The target is a DUF2267 domain-containing protein from Hyphomicrobiales: MAGTSISTLTHSAQQAQEWVNELALDLSWSHPRAYRLLRCVLHQIRDWLPQEEMADLSAQLPTLIRGVYFEGWDPLVPPVWERLRVVSE

The starting binder is a nanobody: QVKLEESGGGLVQAGGSLRLSCAASERLSLAYAVAWFRQAPGAEREFVAVIFLLGGITYYADSVKGRFTISRDNAKVTVYLQMNNLKREDTAVYFCAVQRLIERGGGFEPYTYWGQGTQVTVSS

Backbone model:
């Protein structure tokens, strides 16, 4: 790699790997399985919040994690808290 | 079979405080969120507060911002709702809801457990 590394991109990849490593260690899971969990949790948090708060949260995420957070996002689906207030079993 | 138990409800004068607790009967693997909802007689259930266990992010309904605080005990699967400066409008049955993920076929599906509720009554 030529010496043109963009430190923000490198740092974001390192941070994403650290999140996965910590999760895998805590659960005693493989890294791929822990990553799938992380992705799902990020999507649940994203879908929980009203759009303004969801967007505000995304600004605090490292770039790579923010990309995962927005995968498959459908802004027309109501937030989870709205859907849960009508569910009782 | 997981059971959620709310406690800490009761009768309190306006301006007073209560602390609600939500405890699970056993450790819940892959729990990612605990929320409080409330329901007054004849009304729809409404969202109060949520804490996301991964990252500790909190979010509150506008009606309780600045008065209620949701928190957790990292050593136990117990989540608290500290309710300060209570108003008559806060009178309701308060329910905790725990959201977890269940692994199926290489994927994860959300599932929600609900408690039975604890009564909070705010008198003038």
């Amino acid at each position: 790699m030529a010496g043109t590394s963009i430190s923000t991109l490198t740092h974001s990849a390192q941070q994403a790997q650290e999140w996965v490593n910590e999760l895998a260690l805590d659960l005693s899971w493989s890294h791929p399985r822990a990553y799938r969990l992380l992705r799902c949790v990020l999507h649940q948090i994203r879908d929980w919040l009203p759009q303004e708060e969801m967007a505000d949260l995304s600004a605090q995420l490292p770039t790579l994690i923010r990309g995962v957070y927005f995968e498959g996002w459908d802004p027309l689906v109501p937030p989870v808290w709205e859907r849960l207030r009508v569910v009782s079993e | 079979q997981v059971k959620l138990e709310e406690s800490g409800g009761g009768l309190v004068q306006a301006g007073g405080s209560l602390r609600l607790s939500c405890a699970a009967s056993e450790r819940l693997s892959l729990a990612y969120a605990v929320a409080w909802f409330r329901q007054a007689p004849g009304a729809e259930r409404e969202f109060v507060a949520v804490i996301f266990l991964l990252g500790g992010i909190t979010y509150y309904a506008d009606s309780v911002k600045g008065r209620f605080t949701i928190s957790r005990d990292n050593a136990k699967v117990t989540v608290y709702l500290q309710m300060n400066n209570l108003k008559r409008e806060d009178t309701a049955v308060y329910f905790c809801a725990v959201q977890r993920l269940i692994e199926r076929g290489g994927g994860f599906e959300p599932y929600t457990y609900w408690g039975q509720g604890t009564q909070v009554t705010v008198s003038s």

The site is mostly helical. It offers a hydrophobic surface that includes Trp29, Leu37, Cys40, Val41, Ile45, Trp48, Trp81 and Leu84, along with polar Gln44 and charged Arg33, Arg36, Glu53 and Arg85. All three of the nanobody's binding loops (CDR1, CDR2 and CDR3) meet it, as does part of its framework.

Each step makes replacements in the best binder so far, the parent. Numbering runs sequentially along each chain and follows no antibody scheme. The structures and binding changes are all computational predictions, not observations.

## Step 1: position 32

We begin in CDR1 with tyrosine 32 to glycine, removing a ring that rests against the target's Val41 and Gln44. The predicted grip tightens, and this variant becomes the parent.

Gly32 hardly reaches the target, but the binder's Ala33 now meets target Trp48, and its Gln99 gains a backbone hydrogen bond to target Gln44. The ring may have kept its neighbours from settling.

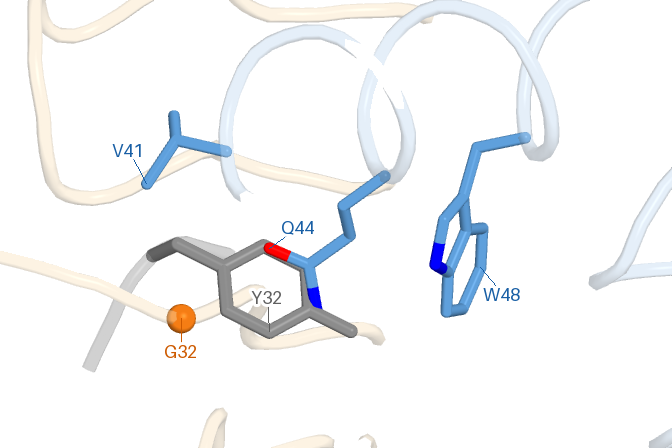
Tyrosine 32 to glycine, with the old residue gray, the new one orange, and target Val41, Gln44 and Trp48 blue. Throughout, dashed lines are the polar contacts of just the one model drawn; only those that persist from model to model count as bonds in the text.

## Step 2: position 54

Leucine 54 to isoleucine reshapes a CDR2 side chain touching target Leu23 and Val41. With it, the target should be held about equally tightly in the model, so the parent stays.

Ile54 keeps target Val41 and trades Leu23 for Leu37, apparently an even hydrophobic exchange.

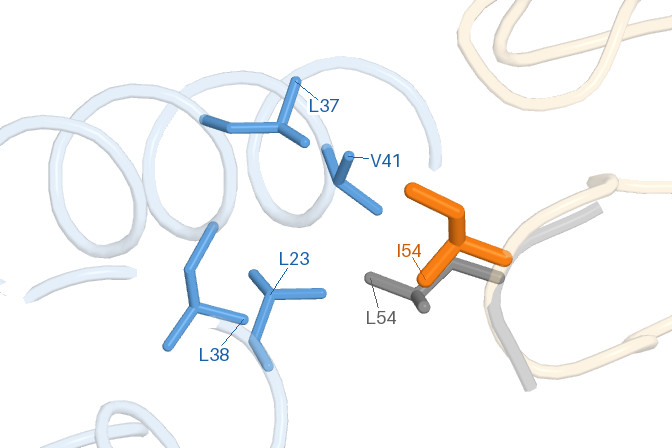
Leucine 54 to isoleucine beside target Leu23, Leu37, Leu38 and Val41.

## Step 3: positions 50, 101 and 108

Valine 50 to glutamate changes a CDR2 contact with target Trp48. In CDR3, leucine 101 to tyrosine alters packing against target Cys40, Val41 and Gln44, and phenylalanine 108 to tyrosine alters a ring against target Trp29, Arg36, Leu37 and Cys40. The set is predicted to fall far below the parent.

The binder shifts. Glu50 finds no stable partner, Tyr101 keeps only target Val41, and Tyr108 moves to target Trp48. Putting a charge into hydrophobic packing is one plausible cost, though the replacements cannot be separated.

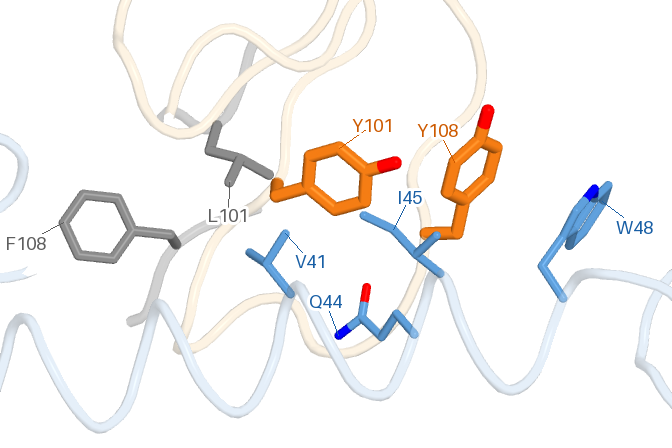
Phenylalanine 108 and leucine 101 to tyrosine near target Val41, Gln44, Ile45 and Trp48, with the old binder overlaid on the new pose.

## Step 4: position 33

Alanine 33 to phenylalanine enlarges a CDR1 residue lying against target Trp48. The model expects diminished binding.

Phe33 still touches that tryptophan, but the binder's Gln99 loses its packing and hydrogen bond there, plus its backbone bond to target Gln44. The ring seems to crowd out a useful neighbour.

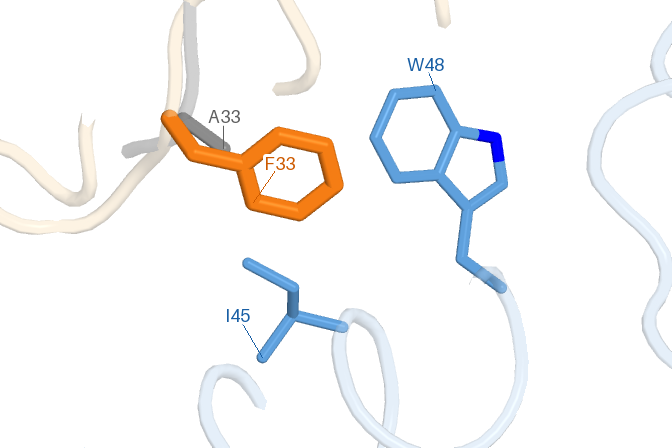
Alanine 33 to phenylalanine near target Ile45 and Trp48, with the old binder overlaid on the new pose.

## Step 5: positions 103, 106 and 112

CDR3 takes glutamate 103 to valine, glycine 106 to aspartate and threonine 112 to isoleucine. Glu103 forms salt bridges with target Arg33 and Arg36, Gly106 makes a backbone hydrogen bond to that same Arg36, and Thr112 touches target Leu84. Predicted affinity declines sharply.

Val103 reaches target Trp29, while Asp106 and Ile112 only graze the old partners. Valine cannot pair with arginine's charge, which probably contributes.

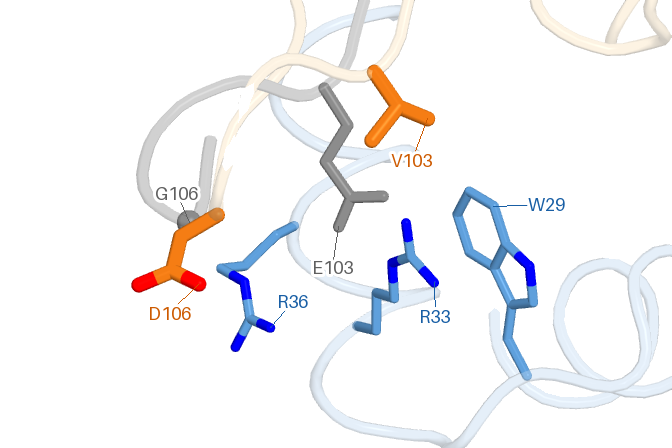
Glutamate 103 to valine and glycine 106 to aspartate with target Trp29, Arg33 and Arg36.

## Step 6: positions 52, 59 and 108

Phenylalanine 108 to tyrosine returns, joined in CDR2 by phenylalanine 52 to alanine and tyrosine 59 to phenylalanine. Phe52 covers target Gln44, Ile45 and Trp48; Tyr59 lies along target Leu49, Pro50 and Glu53. The modelled grip loosens greatly.

In a shifted pose, Ala52 just brushes target Ile45, Phe59 slides toward target Asp56 and Leu57, and Tyr108 loses target Arg36. Removing the central Phe52 ring is a likely cause, but is not isolated.

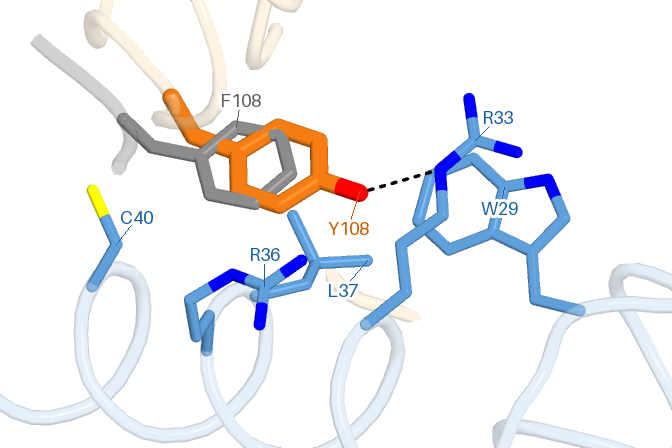
Phenylalanine 108 to tyrosine among target Trp29, Arg33, Arg36, Leu37 and Cys40.

## Step 7: positions 33, 103 and 106

Alanine 33 to leucine, beside target Trp48, accompanies glutamate 103 to aspartate and glycine 106 to arginine, which alter the contacts with target Arg33 and Arg36. Were these adopted, the target would be held more weakly, the model predicts.

Leu33 retains target Trp48, but Asp103 bridges only to target Arg33, and Arg106 loses the backbone bond. A shorter acid and an added positive charge may both suit this basic patch poorly.

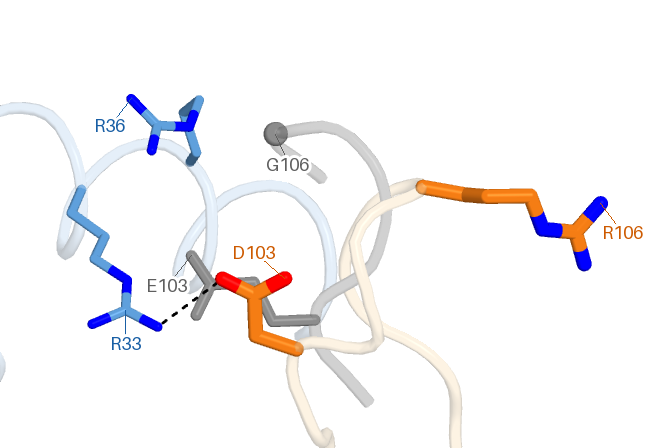
Glutamate 103 to aspartate and glycine 106 to arginine with target Arg33 and Arg36.

## Step 8: positions 32, 99 and 103

Next come glycine 32 to serine, glutamine 99 to leucine and glutamate 103 to tryptophan. Gly32 skims target Gln44, Gln99 in CDR3 hydrogen-bonds to target Gln44 and Trp48, and Glu103 pairs with the target's arginines. In the prediction, the set underperforms the parent.

The pose moves. Leu99 packs against the same partners without hydrogen bonds, Trp103 scarcely meets target Arg36, and Ser32 has no lasting contact. Hydrophobic bulk appears a poor substitute for these polar pairings.

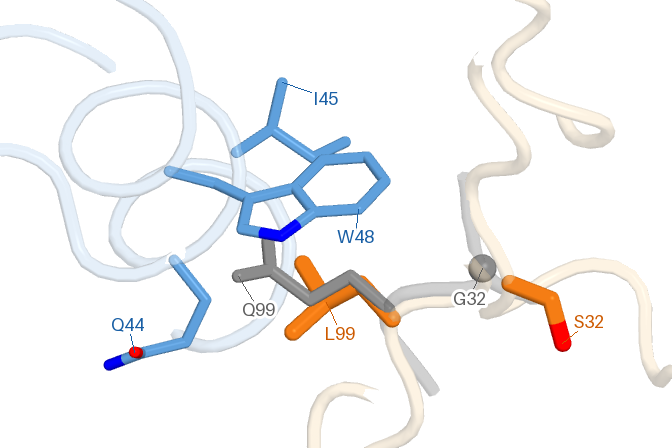
Glutamine 99 to leucine and glycine 32 to serine near target Gln44, Ile45 and Trp48, with the old binder overlaid on the new pose.

## Step 9: positions 32, 33 and 101

Glycine 32 to aspartate and alanine 33 to leucine change residues beside target Gln44 and Trp48. Leucine 101 to phenylalanine changes one against target Cys40, Val41 and Gln44. The model expects essentially unaltered binding, and the parent stays.

Phe101 adds target Leu37 and Leu33 adds target Gln44, while Asp32 has no stable partner. The extra packing may offset the backbone hydrogen bonds lost at the binder's Gln99 and Gly106.

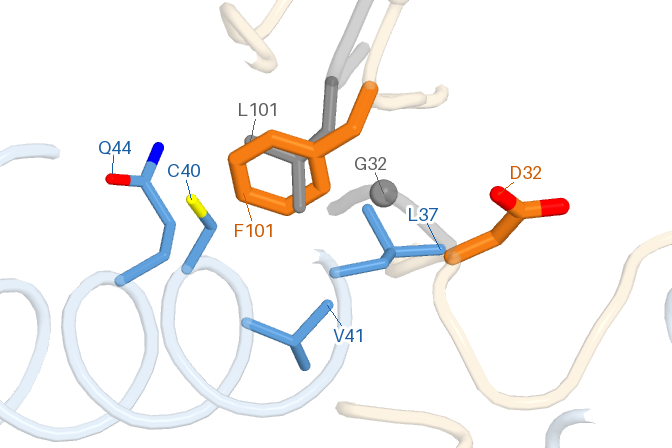
Leucine 101 to phenylalanine and glycine 32 to aspartate with target Leu37, Cys40, Val41 and Gln44.

## Step 10: position 108

Phenylalanine 108 to leucine replaces the ring nestled against target Trp29, Arg36, Leu37 and Cys40. Computed affinity declines.

Leu108 makes only glancing contact with target Arg36 and Cys40. It is still hydrophobic, but probably lacks the reach and flat face to cover this patch.

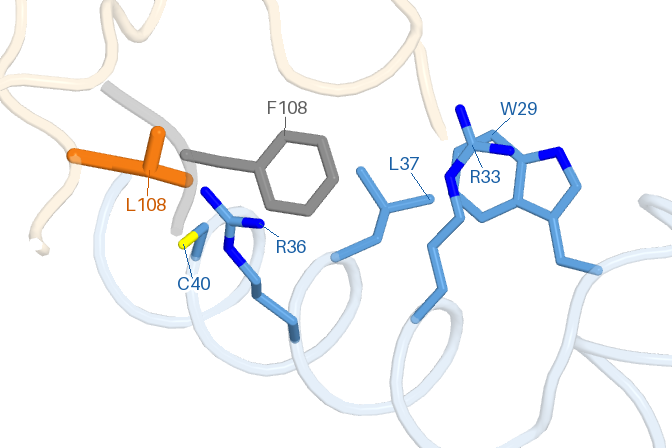
Phenylalanine 108 to leucine among target Trp29, Arg33, Arg36, Leu37 and Cys40.

## Step 11: position 32

Glycine 32 to phenylalanine puts a ring where the parent only brushes target Gln44. The predicted grip loosens.

Phe32 finds no lasting contact, and gains from step 1 disappear, including Ala33's contact with target Trp48 and Gln99's backbone bond to target Gln44. This supports the idea that a ring here disturbs its neighbours.

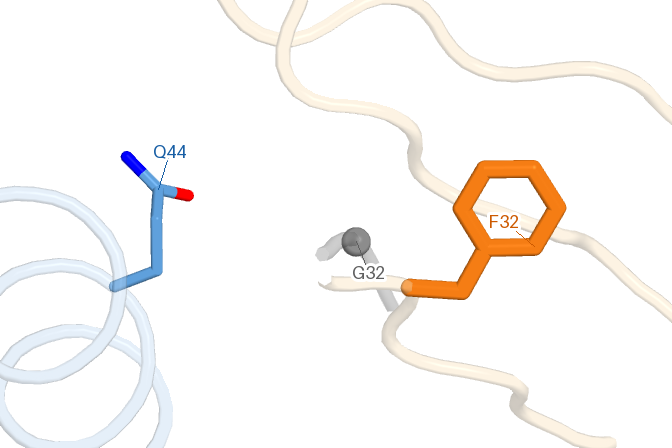
Glycine 32 to phenylalanine with target Gln44.

## Step 12: positions 32, 52 and 54

This step combines glycine 32 to lysine, phenylalanine 52 to asparagine and leucine 54 to phenylalanine. Between them, the old residues touch target Leu23, Val41, Gln44, Ile45 and Trp48. With these changes, the target is expected to be held far more weakly.

The model cannot place the binder reliably, so contacts offer no explanation. As in step 6, losing Phe52 is a suspect.

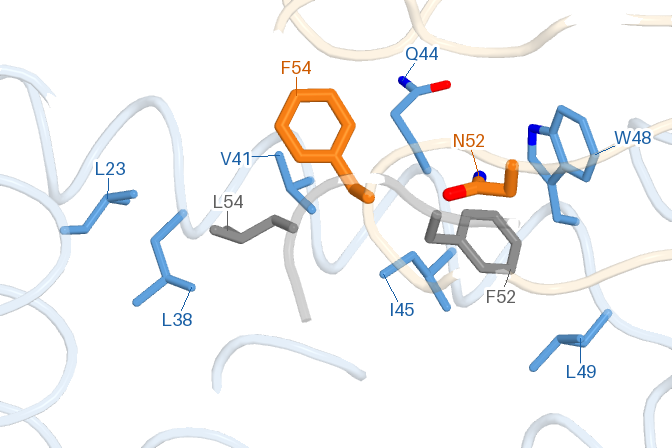
Phenylalanine 52 to asparagine and leucine 54 to phenylalanine with target residues including Leu23, Val41, Ile45 and Trp48.

## Step 13: positions 32, 59 and 103

Glycine 32 to glutamine, tyrosine 59 to histidine and glutamate 103 to aspartate change residues facing, respectively, the target's Gln44, its Leu49, Pro50 and Glu53, and its Arg33 and Arg36. The set is predicted to trail the parent.

His59 hydrogen-bonds to target Glu53, but Asp103 loses target Arg36 and Gln32 has no stable partner. The pose shifts, and the binder's Glu44 loses its salt bridge to target Arg85. The new bonds apparently cannot cover these losses.

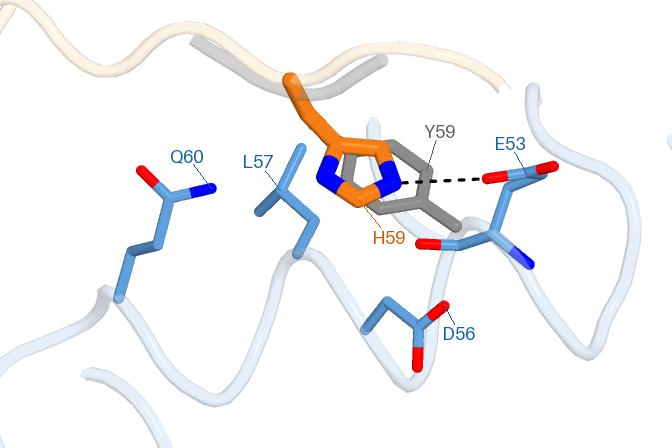
Tyrosine 59 to histidine near target Glu53, Asp56, Leu57 and Gln60, with the old binder overlaid on the new pose.

## Step 14: positions 33, 54 and 59

Here we have alanine 33 to serine beside target Trp48, leucine 54 to phenylalanine beside target Leu23 and Val41, and tyrosine 59 to serine beside target Leu49, Pro50 and Glu53. The model expects much the same binding, so the parent stays.

Phe54 adds target Trp19 and Leu38, and Ser59 hydrogen-bonds to target Glu53. Meanwhile the binder's Ser33 disengages and its Gln99 loses its hydrogen bonds. Gains and losses plausibly cancel.

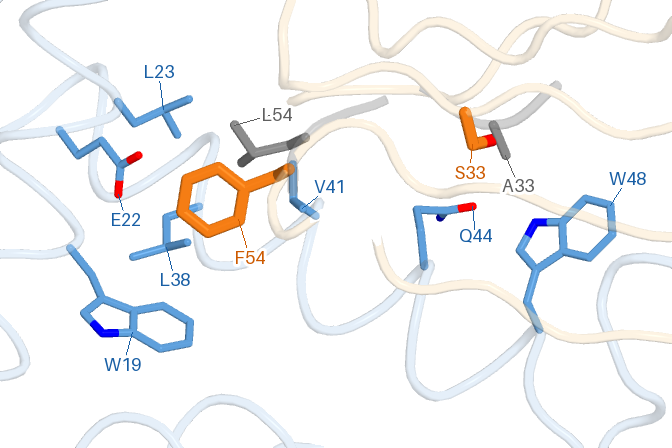
Leucine 54 to phenylalanine and alanine 33 to serine with target residues including Trp19, Leu23, Leu38, Val41 and Trp48.

## Step 15: positions 29, 106 and 107

Serine 29 to leucine in CDR1 joins glycine 106 to aspartate and glycine 107 to serine in CDR3. Only Gly106 has a regular partner, through its backbone bond to target Arg36. Predicted affinity improves, and all three enter the parent.

Asp106 keeps that bond, Ser107 grazes target Cys40, and Leu29 makes no stable contact, so contacts do not explain the gain. Replacing glycines might stiffen the loop, or an acid might suit the target's nearby arginines. Asp106 also appeared in step 5, so a losing set need not condemn each member.

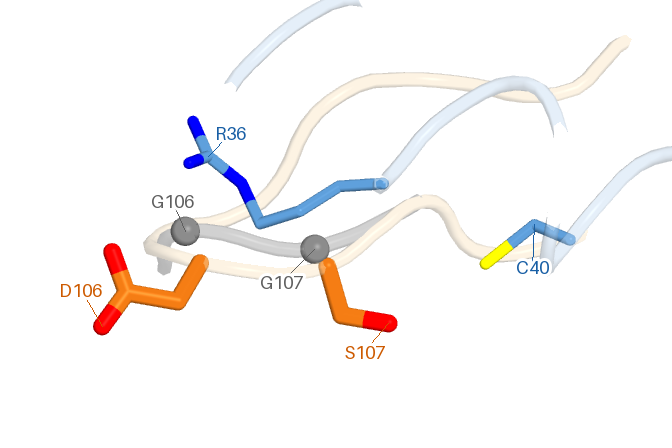
Glycine 106 to aspartate and glycine 107 to serine with target Arg36 and Cys40.

## Step 16: positions 32, 99 and 106

Glycine 32 to tyrosine and aspartate 106 to glycine restore starting residues near target Gln44 and Arg36. Glutamine 99 to arginine changes the hydrogen-bond partner of target Gln44 and Trp48. The computed grip loosens dramatically.

The binder repositions. Arg99 still bonds to target Gln44, but loses the backbone bond and the hydrogen bond to target Trp48. Tyr32 has no stable partner, and Gly106 hardly reaches target Arg36. Bulk at 32 and 99 may disrupt the fit.

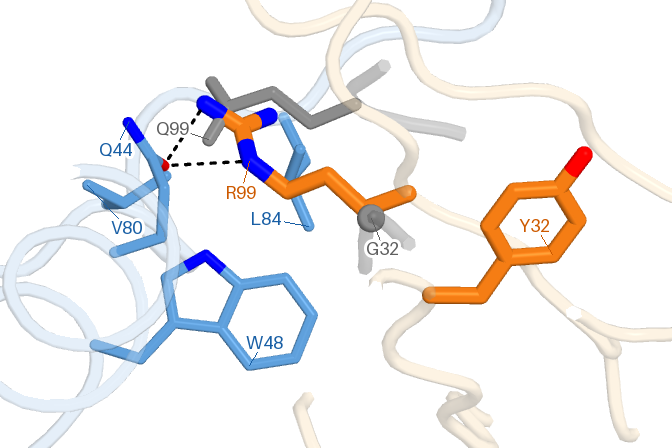
Glutamine 99 to arginine and glycine 32 to tyrosine with target Gln44, Trp48, Val80 and Leu84.

## Step 17: position 54

Leucine 54 to isoleucine returns in the newer parent, where the leucine still touches target Leu23 and Val41. The target is predicted to be held about as tightly, and leucine stays.

Ile54 retains only target Val41, suggesting that the contact with target Leu23 matters little.

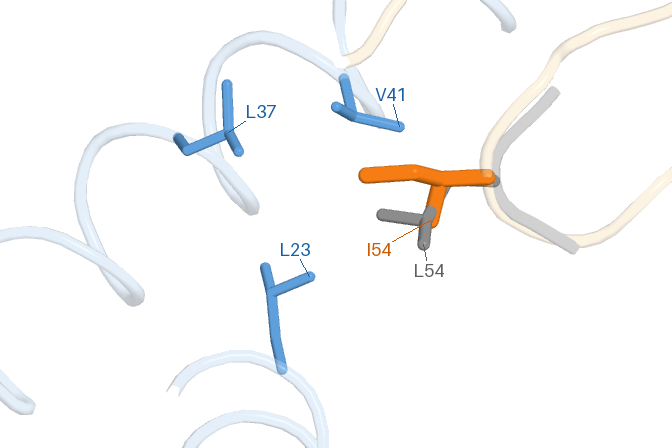
Leucine 54 to isoleucine beside target Leu23, Leu37 and Val41.

## Step 18: positions 59, 100 and 111

Tyrosine 59 to threonine replaces a ring now touching target Leu49, Pro50, Glu53 and Trp81. Arginine 100 to glutamate and tyrosine 111 to threonine change CDR3 residues without stable target contacts. The set outperforms the parent in the prediction and is carried forward.

Thr59 keeps target Leu49 and Pro50 and hydrogen-bonds to target Glu53, which also gains a salt bridge from the binder's Lys65. Glu100 and Thr111 remain unengaged. Combining packing with polar bonding may help, though indirect effects from the other two replacements cannot be excluded.

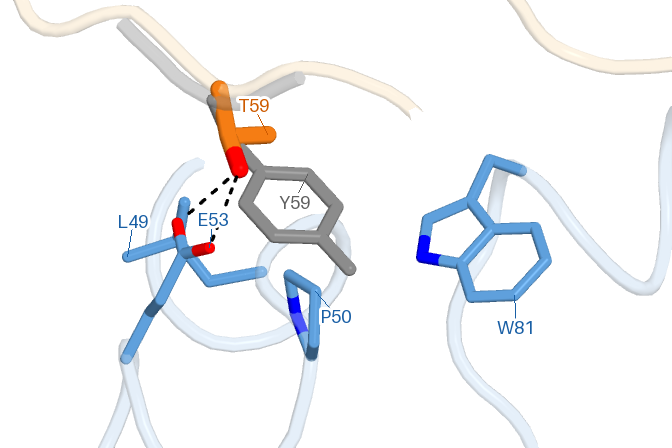
Tyrosine 59 to threonine with target Leu49, Pro50, Glu53 and Trp81.

## What the predictions favor

The best design comes from step 18 and is predicted to bind far better than the start. It carries Leu29, Gly32, Thr59, Glu100, Asp106, Ser107 and Thr111.

Its sequence is: QVKLEESGGGLVQAGGSLRLSCAASERLLLAGAVAWFRQAPGAEREFVAVIFLLGGITTYADSVKGRFTISRDNAKVTVYLQMNNLKREDTAVYFCAVQELIERGDSFEPTTYWGQGTQVTVSS

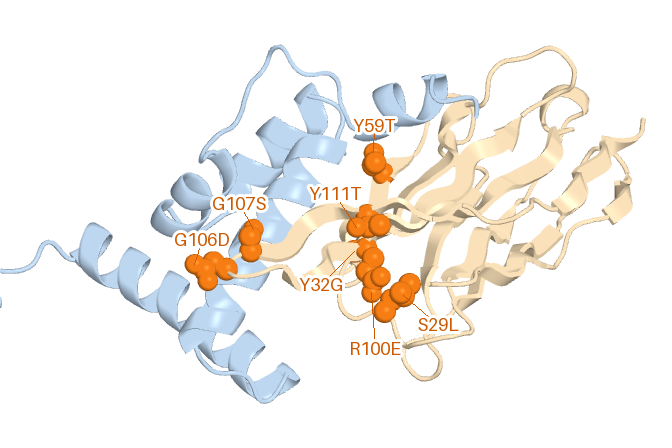
The final complex, with the target pale blue, the binder pale orange and side chains that differ from the start as orange spheres.

The predictions favor hydrophobic cover for target Trp48, supplied by the binder's Ala33, Ala35, Phe47, Val50 and Phe52. Alongside, Leu101 and Phe108 cover the surface around target Cys40, with phenylalanine preferred over leucine at 108. Framework Phe37 meets target Trp81 and Leu84, and framework Glu44 pairs with target Arg85, although neither binder position was varied.

They also favor matched polar partners: glutamine at 99 for target Gln44 and Trp48, glutamate at 103 for target Arg33, and a backbone bond from 106 to target Arg36. Threonine at 59, facing target Glu53, and aspartate at 106 belong to improved sets but were never tested alone. Glycine is favored at 32, while 54 accepts leucine or isoleucine.

The clearest things to avoid are aromatic rings at binder positions 32 and 33 and a smaller side chain at 108. With less certainty, because the evidence comes from combined replacements, the predictions also disfavor a charge at 50, removing the ring at 52, replacing Gln99 and giving up the glutamate at 103.